Scientist: The target is a 4Fe-4S dicluster domain-containing protein.

Target sequence: MTMQQGFYFDQTVCTRCCTCIVACKDWHDVPAGPASYLRIKTVEKGVYPEVSVHHMFLSCYHCAEPVCVAACPAEAITKRSTDGIVVVDRDACLGKDSCGGACLDLCPYDAPQFGAEPDAKMQKCDFCIDRLEENKNPICVDACPFYALDAGPVEELRTRHGGAREVEGFNPDKVDPSLVVKPRIDTRGLKVQKIVTAPRPTQ

Starting minibinder sequence: GKDEKIEFILERLRVALKLYLKFKKNKSERLVKRIKKFMKKTMKEFEKYEDEYEPSDEQLEIVRKIREILRQ

A model of the two together, with the target as the first chain:
């Protein structure tokens, strides 16, 4: 029986402090530069004094219908049958200059990342498999000082937290991302004024 | 070599067509738009080498279908 791992994100308590991003880069030894496994997307709505700000946690959501797996010409990206985690075999990865980076181009969340080096190999959130094997949460979950993140089997997250799949700043598309979100509600119907994602995804 | 690079470009077009048809059928308009952008980028790469390579009949049919899609 497959226990699809996923994330919960609480949009009501996230402050965009980026502690999760720093912790993730540190845990995975991601060098300074353009590659980042995590991002925060911010949607600013309204005009002072009637404003609403909505932050969204962006990562790989280990989709049930992963376009990145289908897109890889070297079959370097696979979805694990036991826990649903989508992983890249960096030895099998051809490198961005050789293959054109189809996985990044086709991912609706820009989750695949490439460093600045020539012919960079793809890297992305792997659900901190090394920590999972020790019955630990992903480092981003443990690092969040506002407790905005949780991780585990996605059906258990839905039972524990409830939540929505589509919220301000996020659309699940037909790839079935393994994510549950507690939305920040804009009851006033304010108009979107600005959208910023930090750090910006690699190109 | 160049033949290997062109074969990877053609494989990317084949995969893009497959994904386009899947997500067009299930009305995933955001993904379809993203796939069409990828198709356009990849066709430009293919066209750089087109005179130096003879695609198979199957590959040519894929290229023709993608050109039709991008004209829409």
């Amino acid at each position: 029986m497959t226990m699809q791992q996923g994330f919960y994100f609480d949009q009501t308590v996230c402050t965009r402090c980026c502690t999760c991003i720093v912790a993730c880069k540190d845990w995975h030894d991601v060098p300074a530069g353009p590659a980042s496994y995590l991002r925060i997307k911010t949607v600013e709505k309204g005009v002072y004094p009637e404003v609403s700000v909505h932050h969204m946690f962006l990562s790989c959501y280990h989709c049930a219908e992963p376009v990145c797996v289908a897109a890889c010409p070297a079959e370097a990206i696979t979805k694990r049958s036991t826990d649903g985690i989508v992983v890249v075999d960096r030895d099998a990865c051809l490198g961005k200059d050789s293959c054109g980076g189809a996985c990044l181009d086709l991912c609706p969340y820009d989750a695949p990342q490439f460093g600045a080096e020539p012919d960079a190999k793809m890297q992305k959130c792997d659900f901190c498999i090394d920590r999972l094997e020790e019955n630990k949460n992903p480092i981003c979950v443990d690092a969040c000082p506002f407790y905005a993140l949780d991780a585990g089997p996605v059906e258990e997250l839905r039972t524990r937290h409830g939540g929505a799949r589509e919220v301000e700043g996020f659309n699940p598309d037909k790839v079935d991302p393994s994510l549950v979100v507690k939305p920040r509600i804009d009851t006033r119907g304010l108009k979107v004024q600005k959208i910023v994602t930090a750090p910006r995804p690699t190109q | 070599g160049k033949d290997e690079k062109i074969e990877f470009i053609l494989e990317r077009l084949r995969v893009a067509l497959k994904l386009y048809l899947k997500f067009k059928k299930n009305k995933s308009e955001r993904l379809v738009k993203r796939i069409k952008k990828f198709m356009k980028k990849t066709m430009k790469e293919f066209e750089k080498y087109e005179d130096e390579y003879e695609p198979s009949d199957e590959q040519l049919e894929i290229v023709r279908k993608i050109r039709e899609i991008l004209r829409q």

Colleague: Every structure and binding outcome here is a computational prediction, not a measurement.

Scientist: The binder's loop residue S28 rests against the target's K174. How does S28W compare with the starting design?

Colleague: It probably underperforms it, so the start remains our baseline. No reliable binding pose emerges, perhaps because tryptophan is too bulky for this turn.

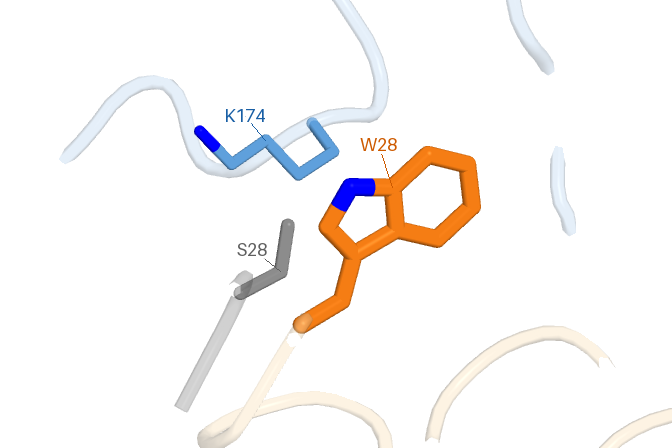
S28W near K174, with the old side chain gray, the new one orange and target residues blue. The close-ups each come from a single predicted structure, whose polar contacts are dashed; the description keeps to bonds found in a majority of the models.

Scientist: R12, in the binder's first helix, touches the target's C99 and hydrogen-bonds to its backbone. Does R12M favour binding?

Colleague: It is predicted to, and becomes the baseline. Methionine lies against the target's P73. Binder F8 reaches C99 and binder K41 bonds to G100's backbone, while V15's contact with target A71 and N26's backbone bond to target K174 drop out. Removing a long, charged side chain from a largely nonpolar patch may be what helps.

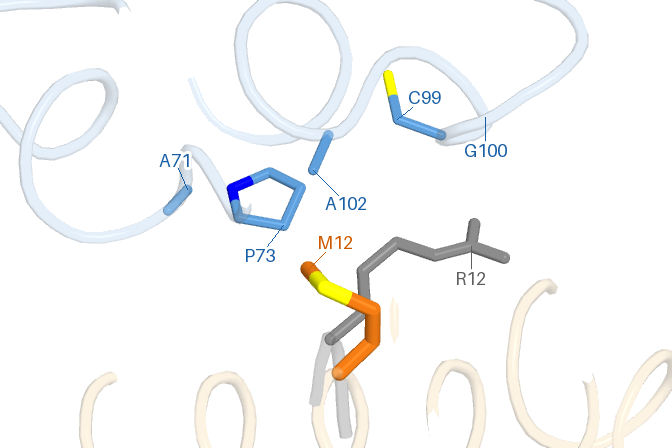
R12M with the target's A71, P73, C99, G100 and A102.

Scientist: Binder N26 ends that helix, touching the target's K174. Does N26L gain or lose affinity?

Colleague: It is predicted to lose a great deal, and no dependable pose is found. Asparagine often suits helix ends, so leucine may disturb the turn that follows.

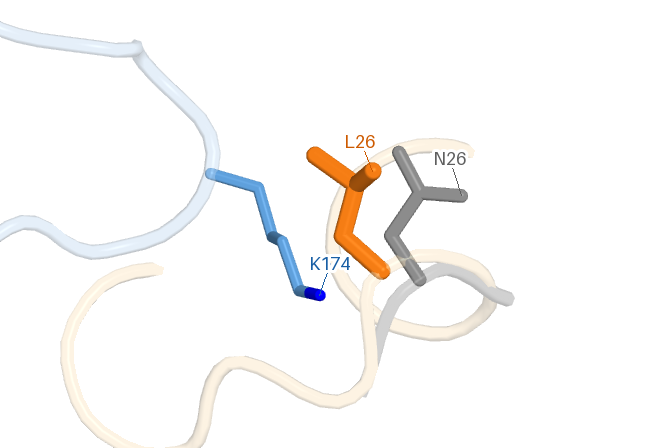
N26L beside the target's K174, with the two designs superimposed.

Scientist: Does the binder do better with N26Y at that same K174 contact?

Colleague: No, it is modelled as far worse, again without a clear placement. Both larger replacements fare badly, suggesting a need for asparagine's compact, polar shape.

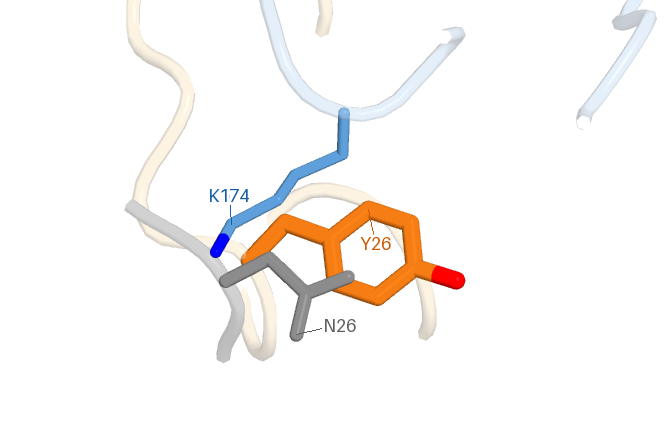
N26Y beside the target's K174.

Scientist: Binder K22 and R30 form salt bridges with the target's E65 and D173, respectively. Are K22H and R30E together expected to increase affinity?

Colleague: No, a large decrease is expected, and the pose is uncertain. Histidine is mostly neutral, and glutamate would face another acid, so both bridges are probably lost. Neither mutation can be blamed alone.

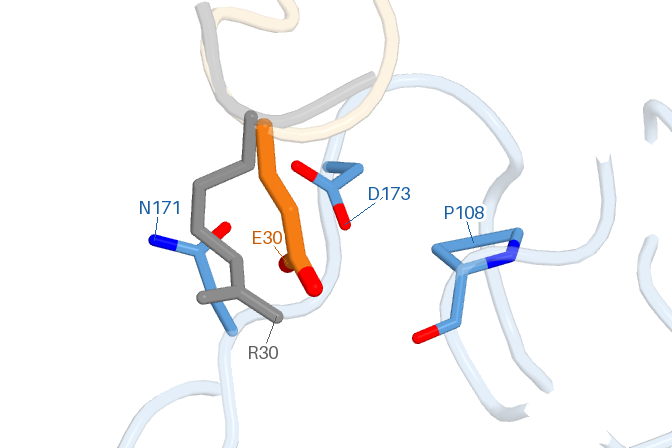
R30E with the target's P108, N171 and D173, with the two designs superimposed.

Scientist: I35, in the binder's second helix, sits against the target's L106. How does I35L compare with the baseline?

Colleague: It probably underperforms, and gives no trustworthy pose. Leucine is similarly hydrophobic but branches differently, so shape may matter here.

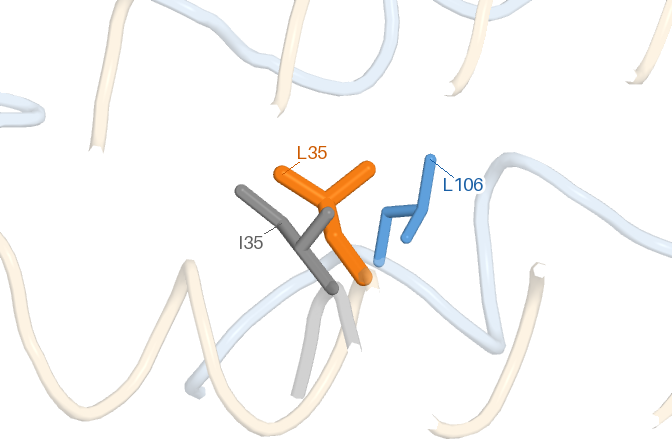
I35L beside the target's L106.

Scientist: Binder F23 contacts the target's V67, K174 and V175. Does F23Y favour or disfavour binding?

Colleague: It favours binding in the prediction and is carried forward. Tyrosine keeps only the K174 contact, while binder N26 regains its backbone bond to that lysine. A ring with a polar tip may suit this edge of the site, though the contacts don't fully explain the gain.

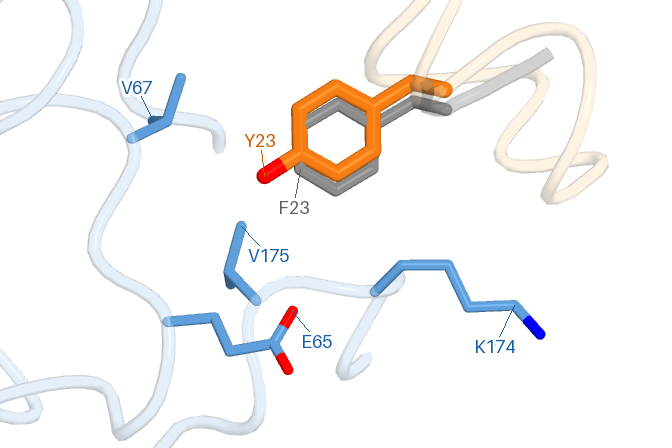
F23Y with the target's E65, V67, K174 and V175.

Scientist: Binder K41 pairs with the target's D105 and bonds to G100's backbone. Is affinity gained or lost with K41L?

Colleague: A heavy loss is predicted, with no convincing pose. Leucine can make neither interaction, which is the likely reason.

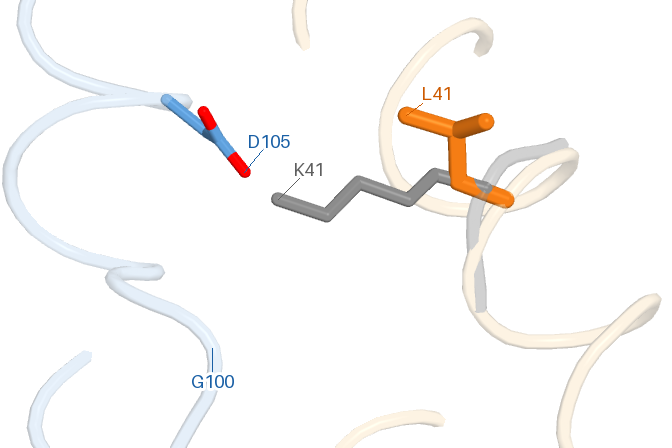
K41L with the target's G100 and D105.

Scientist: Binder L31 touches the target's P108. Binder R34 lies against C107 and P108, bridges to D110, and bonds to the backbones of L104, D105 and C107. Is binding better with L31A plus R34K?

Colleague: No, it is computed to be much worse, and the placement is unresolved. Alanine offers less nonpolar surface, and lysine keeps the charge but lacks arginine's broad array of hydrogen-bond donors. Either or both could be responsible.

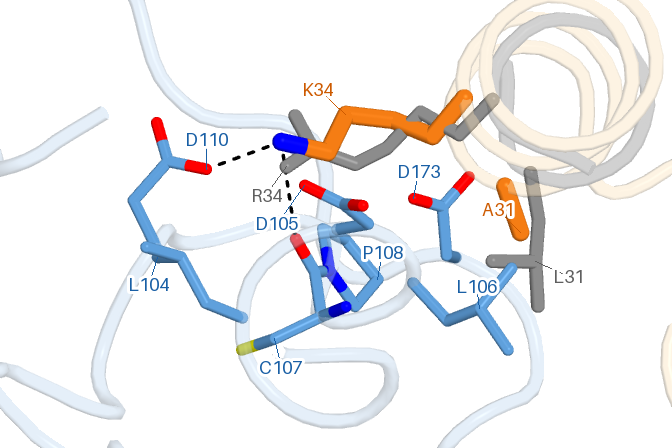
L31A and R34K with the target's L104 through P108, D110 and D173.

Scientist: Back to binder S28, against the target's K174. Should S28D increase affinity?

Colleague: No, a steep decrease is expected. The binder adopts a different pose, where aspartate has no lasting target contact despite its potential to pair with lysine. Given the tryptophan result, this turn may need a small, neutral residue.

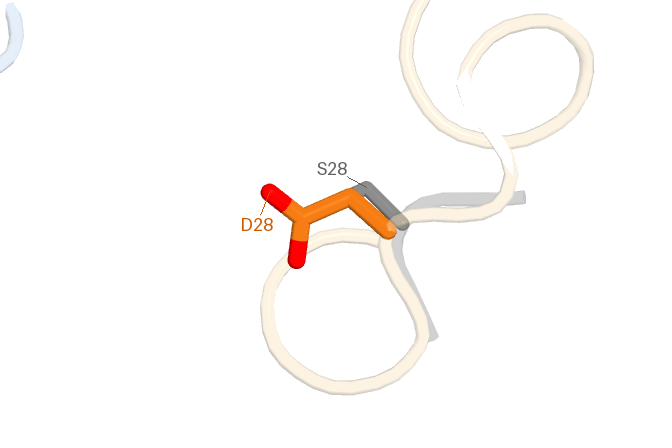
S28D with the two binders superimposed and no target residue near enough to draw.

Scientist: Binder L31 touches the target's P108, and binder F38 touches A102, D105 and L106. How do L31M and F38H fare together?

Colleague: They probably outperform the baseline, and both are kept. Methionine reaches the target's V67 and D173 as well as P108. Histidine retains phenylalanine's contacts and adds a hydrogen bond to D105, while binder L19 meets target A71. Flexible reach and a polar ring beside an acid could each help, but their effects can't be separated.

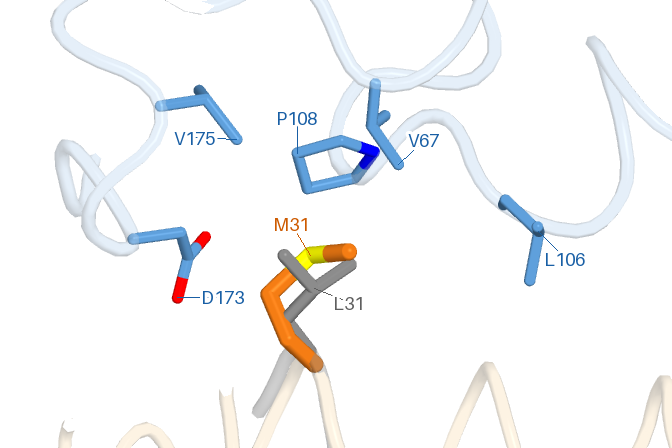
L31M with the target's V67, L106, P108, D173 and V175.

Scientist: V15, in the binder's first helix, only grazes the target's A70 and A71. Does V15K favour binding?

Colleague: It is predicted to, giving a new baseline. Lysine lies along the target's A71, bonds to C72's backbone and forms a salt bridge with E75. Its length probably reaches polar partners that valine cannot. Binder F8, E11 and Y23 also pick up contacts with target A74, P73 and V67, respectively.

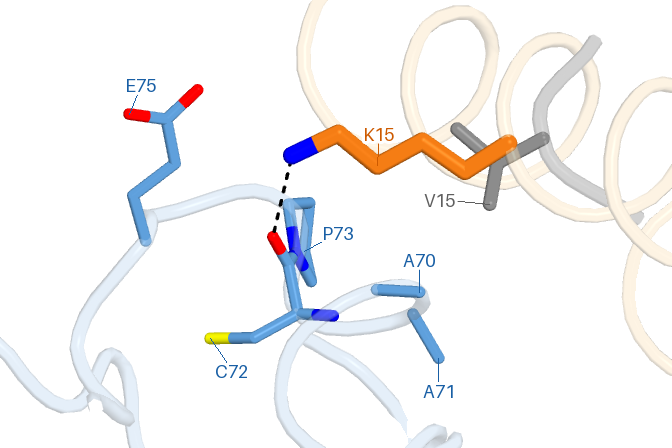
V15K with the target's A70, A71, C72, P73 and E75.

Scientist: Binder K5 just brushes the target's D97 and S98. Does K5Q gain or lose affinity?

Colleague: Neither, by prediction, so K5 stays. Glutamine touches the target's S98 and bonds to its backbone, but such a peripheral bond may do little more than replace one with water.

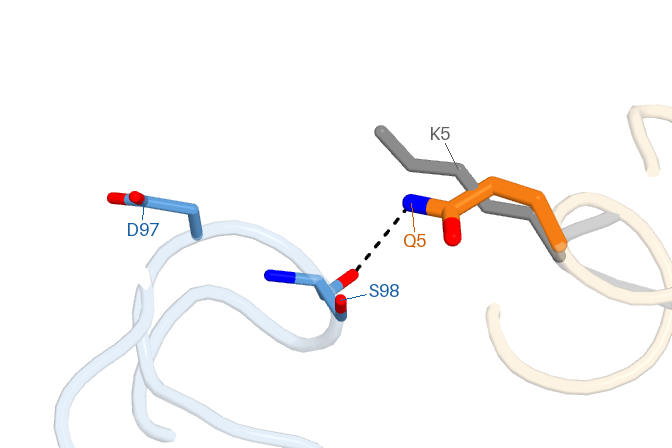
K5Q with the target's D97 and S98.

Scientist: K33, in the binder's second helix, has no persistent target contact. Is binding better with K33R?

Colleague: No, it is modelled as about the same, and isn't kept. Arginine also finds no steady partner, as one might expect away from the interface. Binder R30 loses its contact with target N171 at no evident cost.

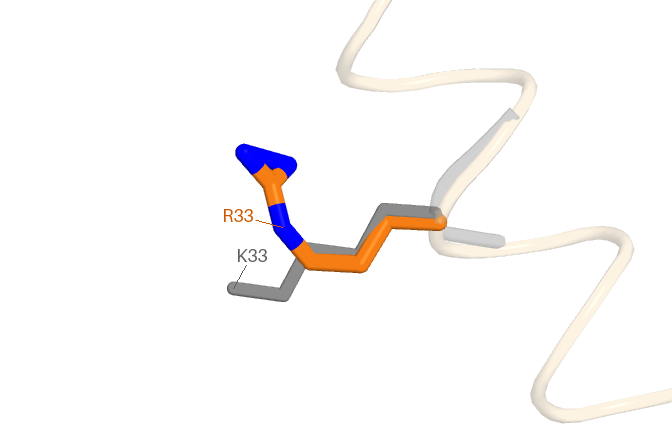
K33R with no target residue near enough to draw.

Scientist: Binder Y23 now rests on the target's V67 and K174. Is Y23R expected to raise affinity?

Colleague: No, a decrease is expected, so tyrosine stays. Arginine bonds to K174's backbone but gives up the snug contacts with both residues. An aromatic ring probably fits better than a positive charge beside that lysine.

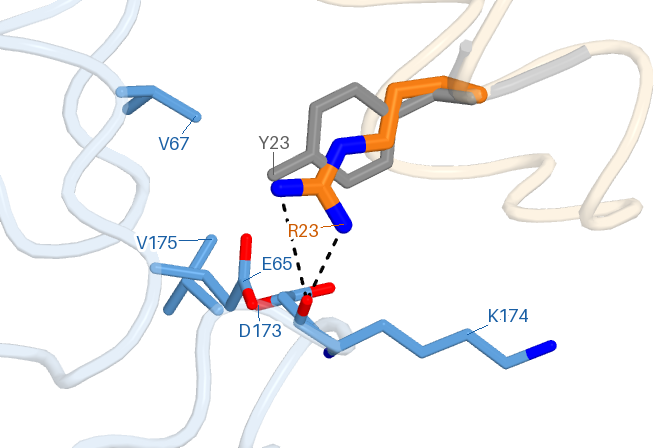
Y23R with the target's E65, V67, D173, K174 and V175.

Scientist: Binder M12 now sits among the target's P73, C99 and A102. How does M12Y compare?

Colleague: It probably underperforms the baseline by a wide margin. Tyrosine keeps P73 and A102 but trades C99 for A71. Binder K15 gains contact with target C72, while Y23 loses target V67. The rigid ring may be too large here and unsettle the helix.

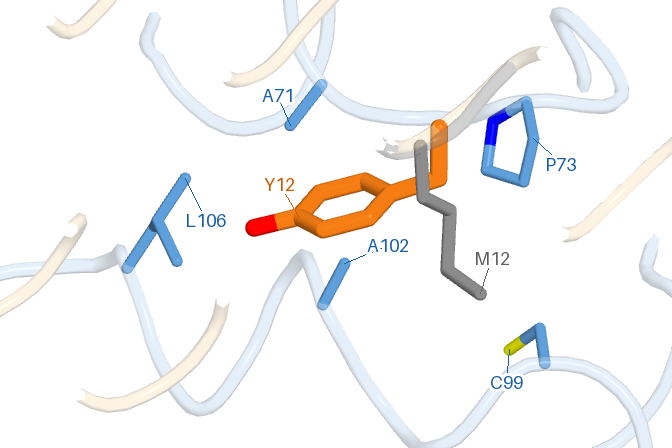
M12Y with the target's A71, P73, C99, A102 and L106.

Scientist: Does M12A, at that same patch of P73, C99 and A102, favour or disfavour binding?

Colleague: It is predicted to do neither, so methionine stays. Alanine touches only the target's P73, and binder K15 again gains contact with target C72. Methionine's extra contacts therefore seem dispensable, and its earlier benefit probably came from removing arginine.

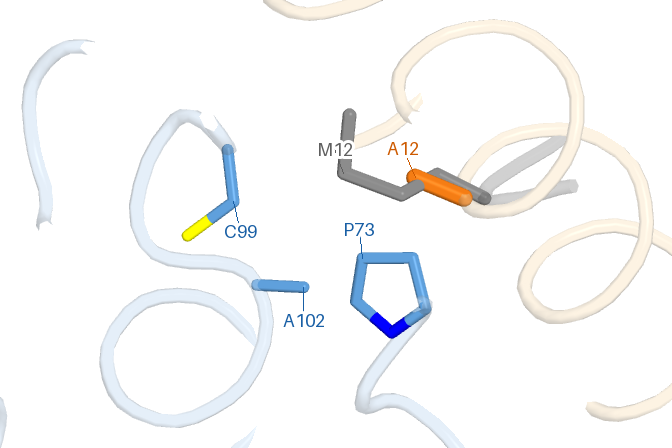
M12A with the target's P73, C99 and A102.

Scientist: Which design is best overall?

Colleague: The one carrying R12M, V15K, F23Y, L31M and F38H. It is predicted to bind far better than the start, with a confidently modelled interface.

Final sequence: GKDEKIEFILEMLRKALKLYLKYKKNKSERMVKRIKKHMKKTMKEFEKYEDEYEPSDEQLEIVRKIREILRQ

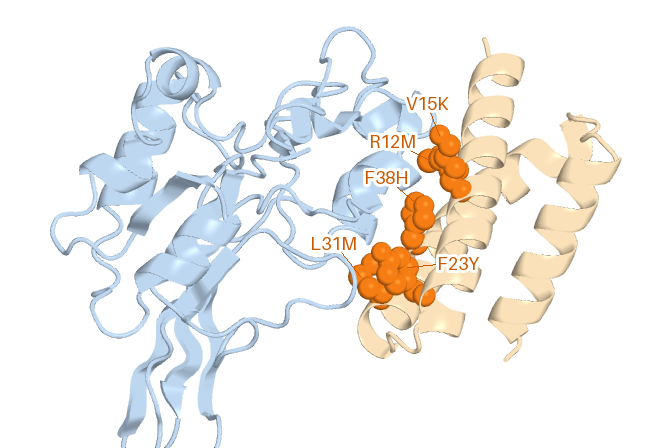
The final complex, with the target pale blue, the binder pale orange and side chains changed from the start as orange spheres.

Scientist: What does this target want from a binder?

Colleague: The predictions favour positive side chains facing its acids: binder K15 with E75, K22 with E65, R30 with D173, R34 with D110 and K41 with D105. K15, R34 and K41 also bond to the target's backbone. Support is clearest for K15 and K41, since the other three were changed only in paired mutations.

Between these, the predictions favour well-fitted packing: isoleucine at binder position 35 against the target's L106, tyrosine at 23 against V67 and K174, and methionine or alanine at 12 against P73. Methionine at 31, by P108, and histidine at 38, by D105, are favoured as a pair. Binder F8 and L19 add nonpolar contacts but were never varied. The turn beside target K174 does best with the binder's small, neutral N26 and S28, while the swaps at 5 and 33 make little difference.

The predictions argue against arginine or tyrosine at 12, arginine at 23, bulk at 26 or 28, aspartate at 28, leucine at 35, and removing the positive charges that face the target's acids.